User: How does this 88-residue minibinder sit on its target, bacterial holo-[acyl-carrier-protein] synthase?

Target: MEITGLGSAIVECPRIGKMIQQYGEIFLIRVYREKELVFCQRRTRALEFFSSFWAAKEAVLNCLGFSGPGVSRTQVEIIMDRQGRPLVQLHGSAKLAAKKLGIADFMISLASCRTHATATVISLPGKAVSSRNRD

Starting design: MSKKSKKEKEKEKKKKLKELLKKLSEVPEEEVDKFREKIEEAMEKLGIDIGGSDENEKNLDIDEEKLEELMEMFEEYFEKLEEKIKNR

Modelled complex:
Amino acid sequence: MEITGLGSAIVECPRIGKMIQQYGEIFLIRVYREKELVFCQRRTRALEFFSSFWAAKEAVLNCLGFSGPGVSRTQVEIIMDRQGRPLVQLHGSAKLAAKKLGIADFMISLASCRTHATATVISLPGKAVSSRNRD
Amino acid sequence: MSKKSKKEKEKEKKKKLKELLKKLSEVPEEEVDKFREKIEEAMEKLGIDIGGSDENEKNLDIDEEKLEELMEMFEEYFEKLEEKIKNR
Repeated sequence: MEITGLGSAIVECPRIGKMIQQYGEIFLIRVYREKELVFCQRRTRALEFFSSFWAAKEAVLNCLGFSGPGVSRTQVEIIMDRQGRPLVQLHGSAKLAAKKLGIADFMISLASCRTHATATVISLPGKAVSSRNRD
Repeated sequence: MSKKSKKEKEKEKKKKLKELLKKLSEVPEEEVDKFREKIEEAMEKLGIDIGGSDENEKNLDIDEEKLEELMEMFEEYFEKLEEKIKNR
């Protein structure tokens, strides 16, 4: 298996909490997609999930080497499967950047406690990028 | 603010977010993206940066005038979005 990149991030949950307290839905809409908001706000430990999704978005963007103007955290969507495993879906400019880098998928791990949330991401190349046997 | 219980404030914030999300689900994703772009432009114009590092912590002393201005712009943009929902 070939890994095309690595990214990681850590954030203090109280800092995310302060942003939510001060900016409310403006911060939430600016950072999270609608399905992420629905998921996180329904959790008993909602702040830890908001913080871990923030860290996940940062880790993915770091993995892409993608920062600066025109990049939004909503271009990285975190989807939790039924077993609680995180998946990454890219949108807009982030999706185009991943294509240019030959990235077809991500593997991501999240961890959190009351004070911190972390994310670690590896990027993977496409299975079908150079193979013609896969039909 | 300090006179309301912490749980009552959190319940009100959750209710406002749920109403916002319901309305956003009724418009095309492109219109939601445009709405987010307008908010991003407003924050840049006001010098409000939420994606910081240790510098972001030092900048958490929010200018109340800038925050009020941002809230007014947000409400204006949201009203325009609501008009698009009603015209469907």

Model: Three helices and a loop cover a mostly helical patch. The binder's helix 1 lays leucines against target I29, E34 and L37, and helix 2 pairs R36 and E40 with target E34 and R30. The loop and helix 3 surround target Y23 and I26. All structures and binding effects here are computed, not measured, and may be mistaken.

User: With the start as incumbent, does the K13R/I50K variant bind more tightly?

Model: No, it is predicted to bind less tightly. Binder K13 grazes target I20 and Q21, while I50 nestles among target M19, Y23, F27 and R30. The variant has no reliable pose. Lysine may suit that largely hydrophobic site poorly, but this pair cannot separate the substitutions.

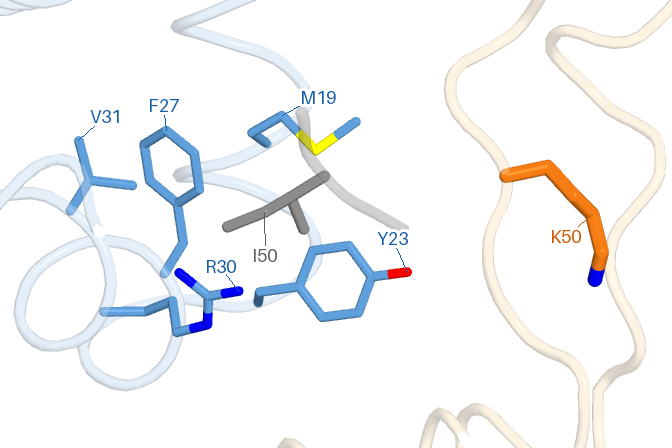
I50K near target M19, Y23, F27 and R30, with the old side chain gray, the new one orange and target residues blue. These views use one predicted model apiece and draw its polar contacts as dashes; the discussion ignores those that don't recur across predictions.

User: Following L70A, how does the binder compare with the incumbent?

Model: It is predicted to bind worse. L70, on helix 3, rests against target Y23 and I26. Alanine is probably too short to cover them, and the binder's placement becomes uncertain.

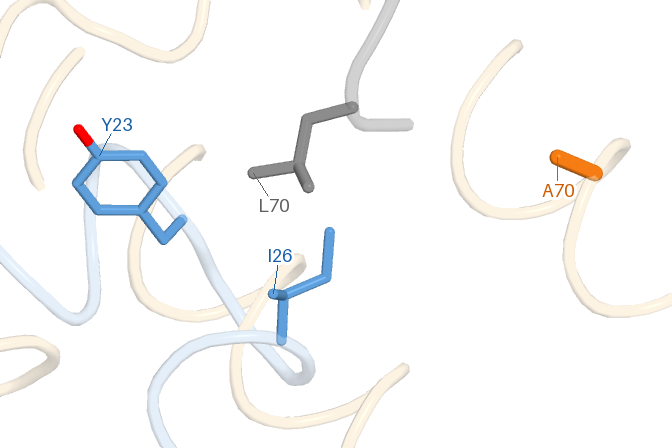
L70A beside target Y23 and I26.

User: Were the binder to carry K13R alone, how would it fare?

Model: Better, by prediction, making it the incumbent. Where lysine only brushes the target, arginine lies against target I20 and G24, perhaps through its longer reach. Binder K16 also gains contact with target E25. This points to I50K as the earlier pair's liability.

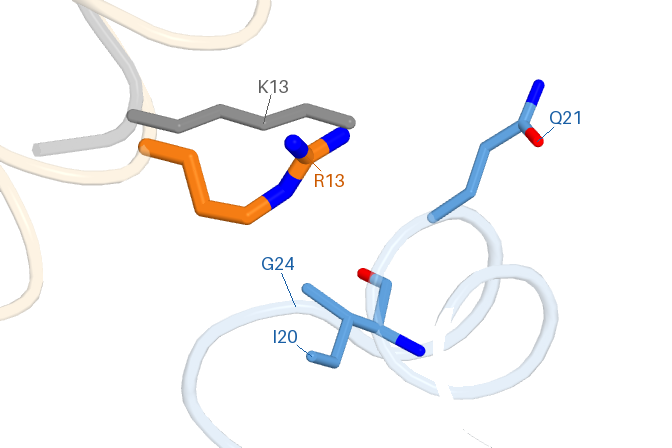
K13R near target I20, Q21 and G24.

User: Consider S53T, in the loop. Does it raise, lower or preserve binding?

Model: It roughly preserves predicted binding, and the incumbent stays. Serine has no lasting contact and threonine merely skims target E58, so the extra methyl seems to add little.

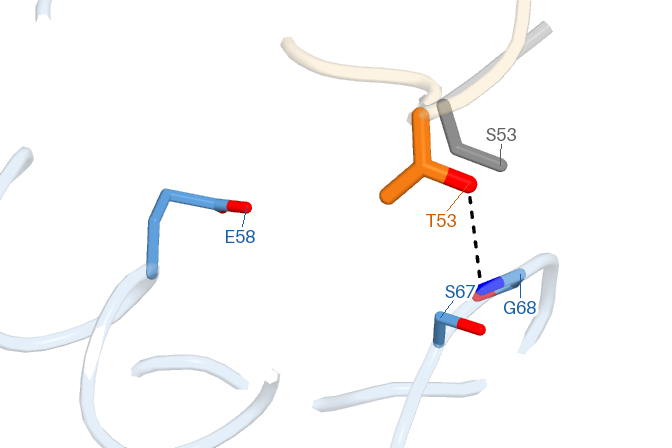
S53T with target E58, S67 and G68.

User: Does L21N weaken or strengthen the association?

Model: It greatly weakens the modelled association. L21, on helix 1, presses against target E34 and L37, whereas the variant finds no convincing pose. A polar amide likely cannot replace that nonpolar packing.

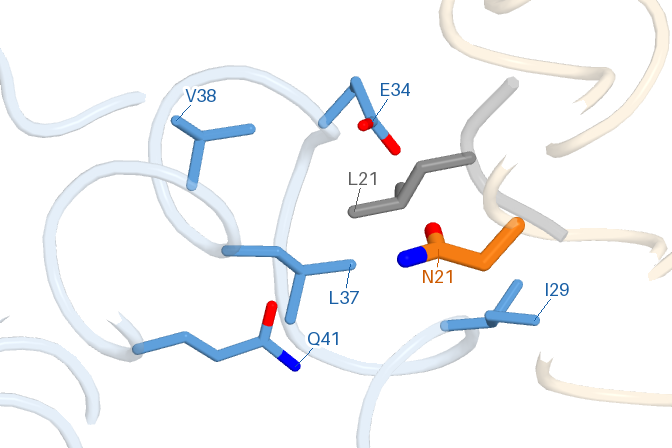
L21N among target I29, E34, L37 and V38.

User: Should I expect L24Y/D33K to leave binding intact, or change it?

Model: Expect a large change for the worse. Binder L24 contacts target I29, and binder D33 lightly touches target R33. Tyrosine might crowd the first site and lysine repel the second, but without a trustworthy pose or separate variants, neither can be blamed.

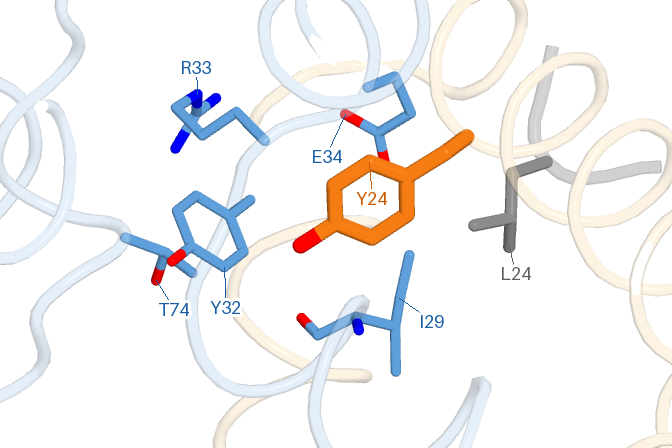
L24Y near target I29, Y32, R33 and E34.

User: Does the E40W variant bind more tightly than the incumbent?

Model: No, far less tightly in the prediction. E40, on helix 2, lies along target R30 and forms a salt bridge with it. Tryptophan leaves the pose unresolved, possibly because its rigid, bulky ring does not fit there.

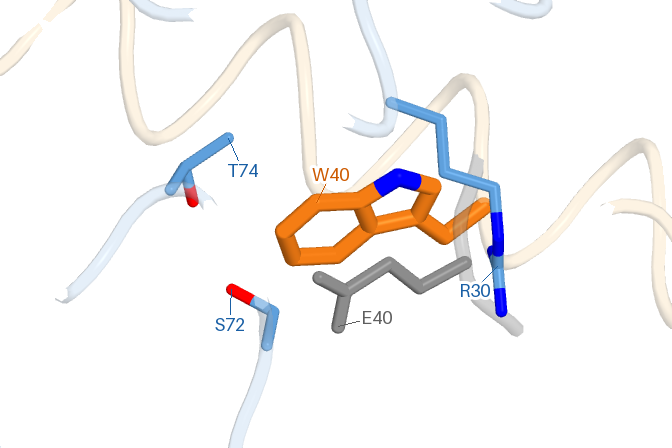
E40W beside target R30, S72 and T74.

User: Following I50Q/F74P, how does binding compare?

Model: It is computed to be far worse. In the incumbent, I50 meets target F27 and R30, and F74 covers target E25 and I26. The variant cannot be placed reliably. It loses two large hydrophobic side chains, and proline may distort helix 3, but their shares are unknown.

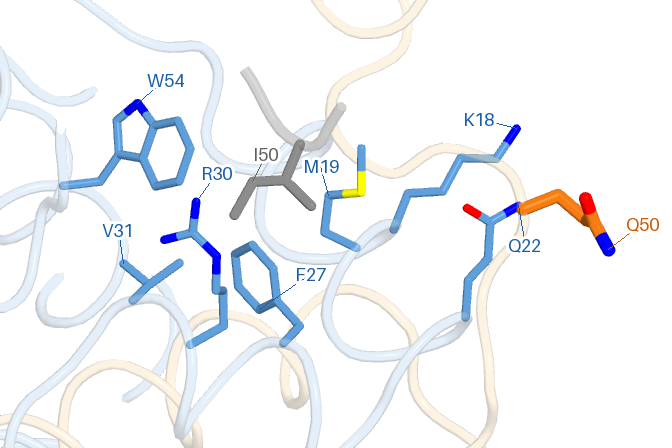
I50Q among target M19, F27, R30 and W54.

User: How would the binder fare with I50R?

Model: Far worse, the prediction suggests. Isoleucine's contacts with target F27 and R30 give way to an uncertain pose. Every variant with lysine, glutamine or arginine here loses ground, suggesting a preference for a compact hydrophobic side chain.

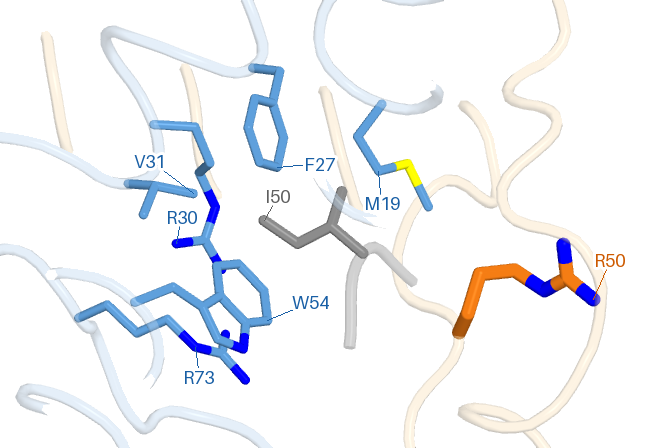
I50R near target F27, R30, W54 and R73.

User: Consider M43Y. Does it raise, lower or preserve binding?

Model: It sharply lowers predicted binding. M43, on helix 2, leans on target R30, and no dependable pose emerges with tyrosine. Flexible methionine may mould around the arginine as a ring cannot.

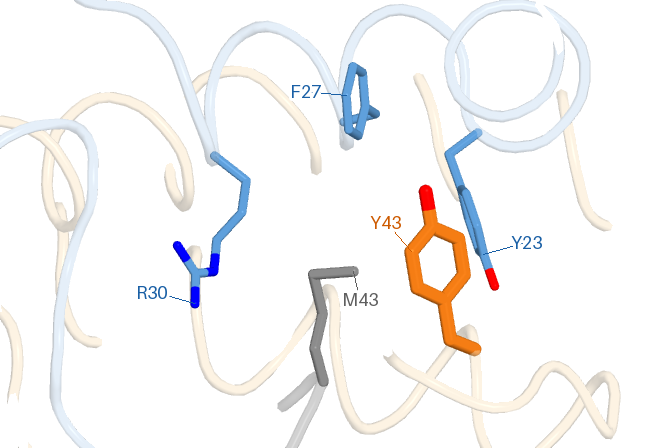
M43Y beside target Y23, F27 and R30.

User: Does V32H/E40Q weaken or strengthen the association?

Model: It is predicted to weaken it greatly. Binder V32 just reaches target E34, and binder E40 pairs with target R30. Histidine adds bulk and glutamine removes a charge, but the variant has no clear pose, and either substitution could be responsible.

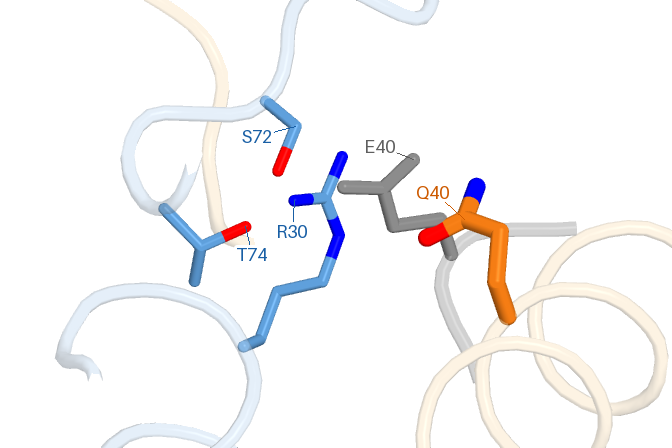
E40Q with target R30, S72 and T74.

User: Should I expect M71K to leave binding intact, or change it?

Model: Expect a change for the better, so it joins K13R in the incumbent. Both side chains at this helix 3 position only graze target I26, while binder I62 gains contact with target Q22. Lysine may suit the interface's edge, though the contacts explain little.

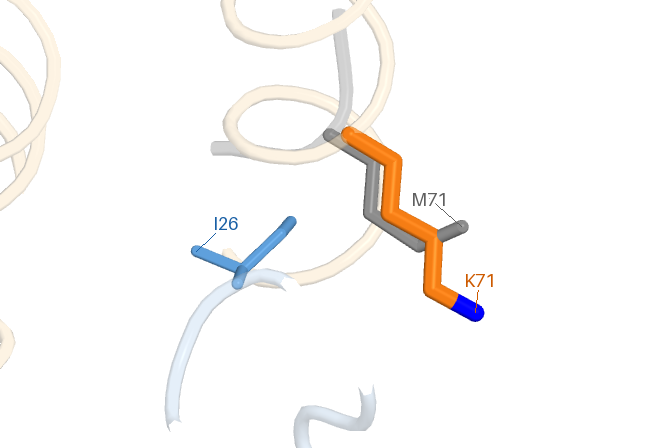
M71K beside target I26.

User: Does the N56D/F78K variant bind more tightly?

Model: Yes, it is predicted to, and both substitutions carry forward. Binder loop position 56 has no stable contact either way. On helix 3, F78 has none either, but K78 forms a salt bridge with target E25. That may outweigh binder E75 approaching the same acid and binder G51 losing its backbone hydrogen bond to target R73, although neither substitution is isolated.

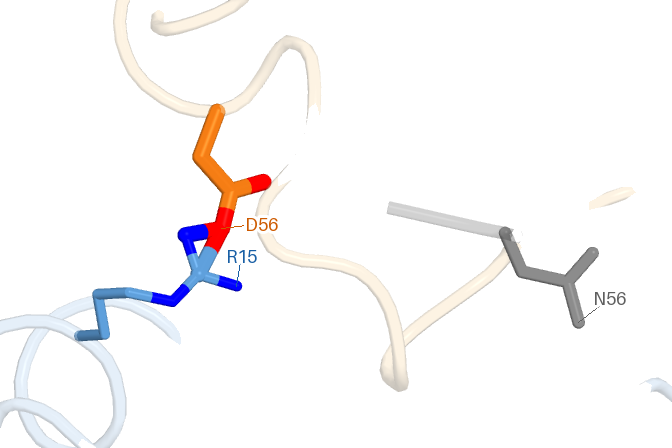
N56D with target R15.

User: Following V32Y, how does the binder compare with the incumbent?

Model: Its predicted binding is worse. Valine now makes no persistent contact, whereas tyrosine settles against target E34. Binder L17 gains target I29, and binder G51 regains its bond. However, binder L24 loses target I29, and binder R36 loses its hydrogen bonds to the backbone of target I29 and Y32. The ring seems to disturb more valuable contacts than it adds.

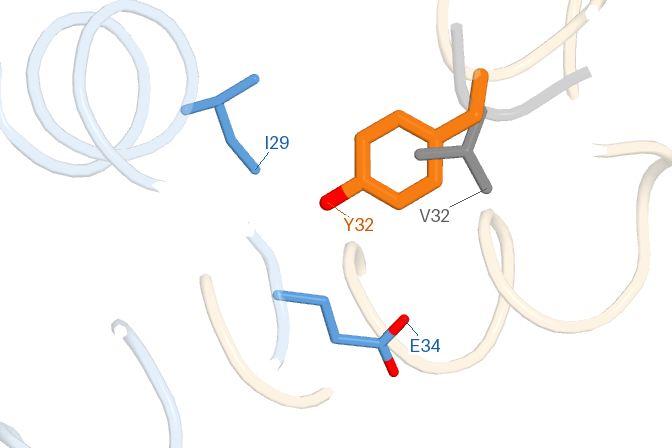
V32Y near target I29 and E34.

User: Were the binder to carry K16N/E40K, how would it fare?

Model: Likely better, by prediction, and this becomes the incumbent. Binder N16 touches target E25 less than lysine does, and binder E75 no longer sits close to that acid. Binder K40 gives up the salt bridge but still lies along target R30, and adds packing and a hydrogen bond to the backbone of target G70. Either substitution may drive the gain, but the bridge appears dispensable here.

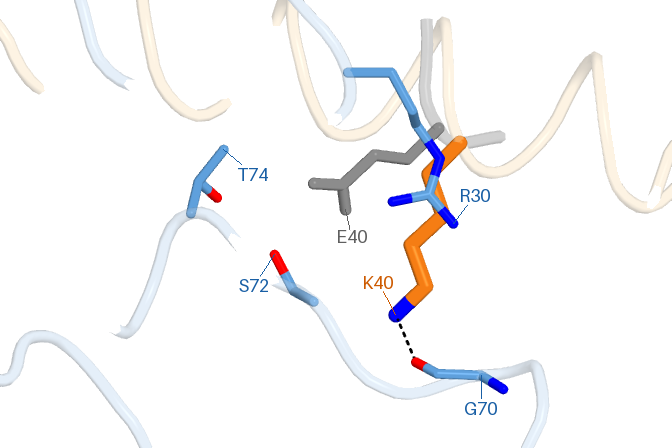
E40K among target R30, G70, S72 and T74.

User: Consider I48L. Does it raise, lower or preserve binding?

Model: It approximately preserves computed binding, so the incumbent keeps I48. Leucine at this loop position touches target Y23 more lightly, while binder M43 gains contact with that ring, perhaps compensating.

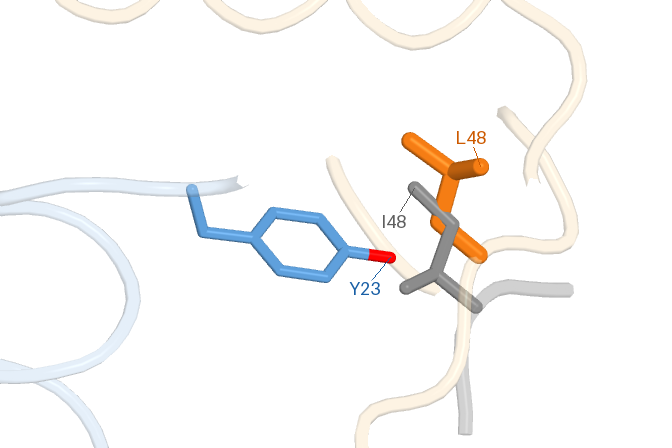
I48L beside target Y23.

User: Does R36Y weaken or strengthen the association?

Model: It severely weakens the predicted association. Binder R36 hydrogen-bonds to the backbone of target I29 and Y32, rests against target I29 and T74, and pairs with target E34. Tyrosine probably cannot reproduce that network, and no credible pose results.

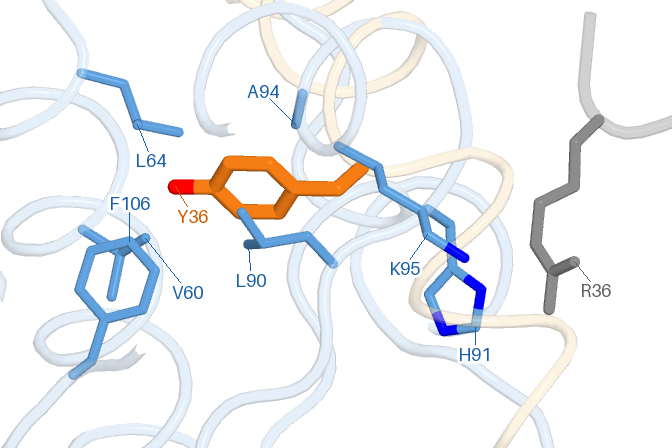
R36Y with target V60, L64, L90 and H91.

User: Should I expect L20G to leave binding intact, or change it?

Model: Expect it to become much worse. Binder L20 covers target I29, and with glycine the pose is uncertain. Removing the side chain likely leaves a gap and may loosen helix 1.

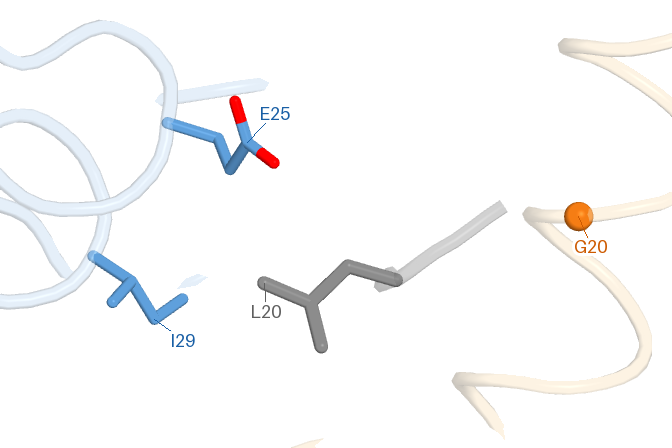
L20G near target E25 and I29.

User: Which design ranks best overall?

Model: The one carrying K13R/K16N/E40K/N56D/M71K/F78K. It is predicted to bind far better than the start, with a confidently modelled interface, although the K78 salt bridge is not among its main contacts.

Final design: MSKKSKKEKEKERKKNLKELLKKLSEVPEEEVDKFREKIKEAMEKLGIDIGGSDEDEKNLDIDEEKLEELKEMFEEYKEKLEEKIKNR

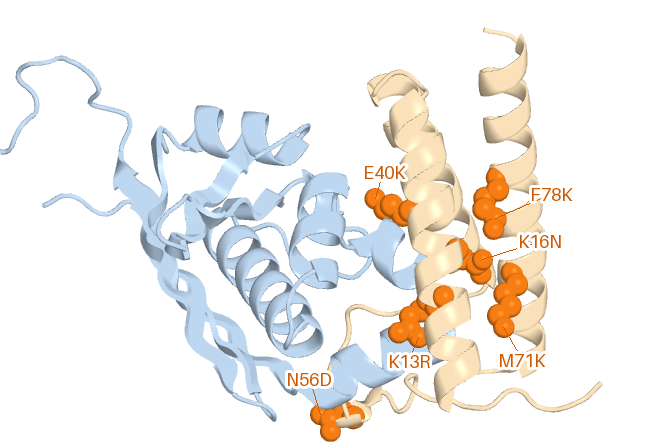
The final complex, with the target pale blue, the binder pale orange and side chains that differ from the start as orange spheres.

User: What does this target want from a binder?

Model: The predictions favor hydrophobic cover: binder L20, L21 and L24 over target I29 and L37, binder I50 against target F27, and binder L70 and F74 around target Y23 and I26. On helix 2, they favor R36 for its hydrogen bonds and salt bridge, and flexible M43 beside target R30. Around the edge, they favor binder R13 and K71, plus K40 and K78, each assessed only with a partner substitution. Binder positions 48 and 53 tolerate conservative changes.

They argue against shrinking the binder's interface leucines or making them polar, placing positive charge at its position 50, and introducing aromatic rings at its positions 32, 36, 40 or 43.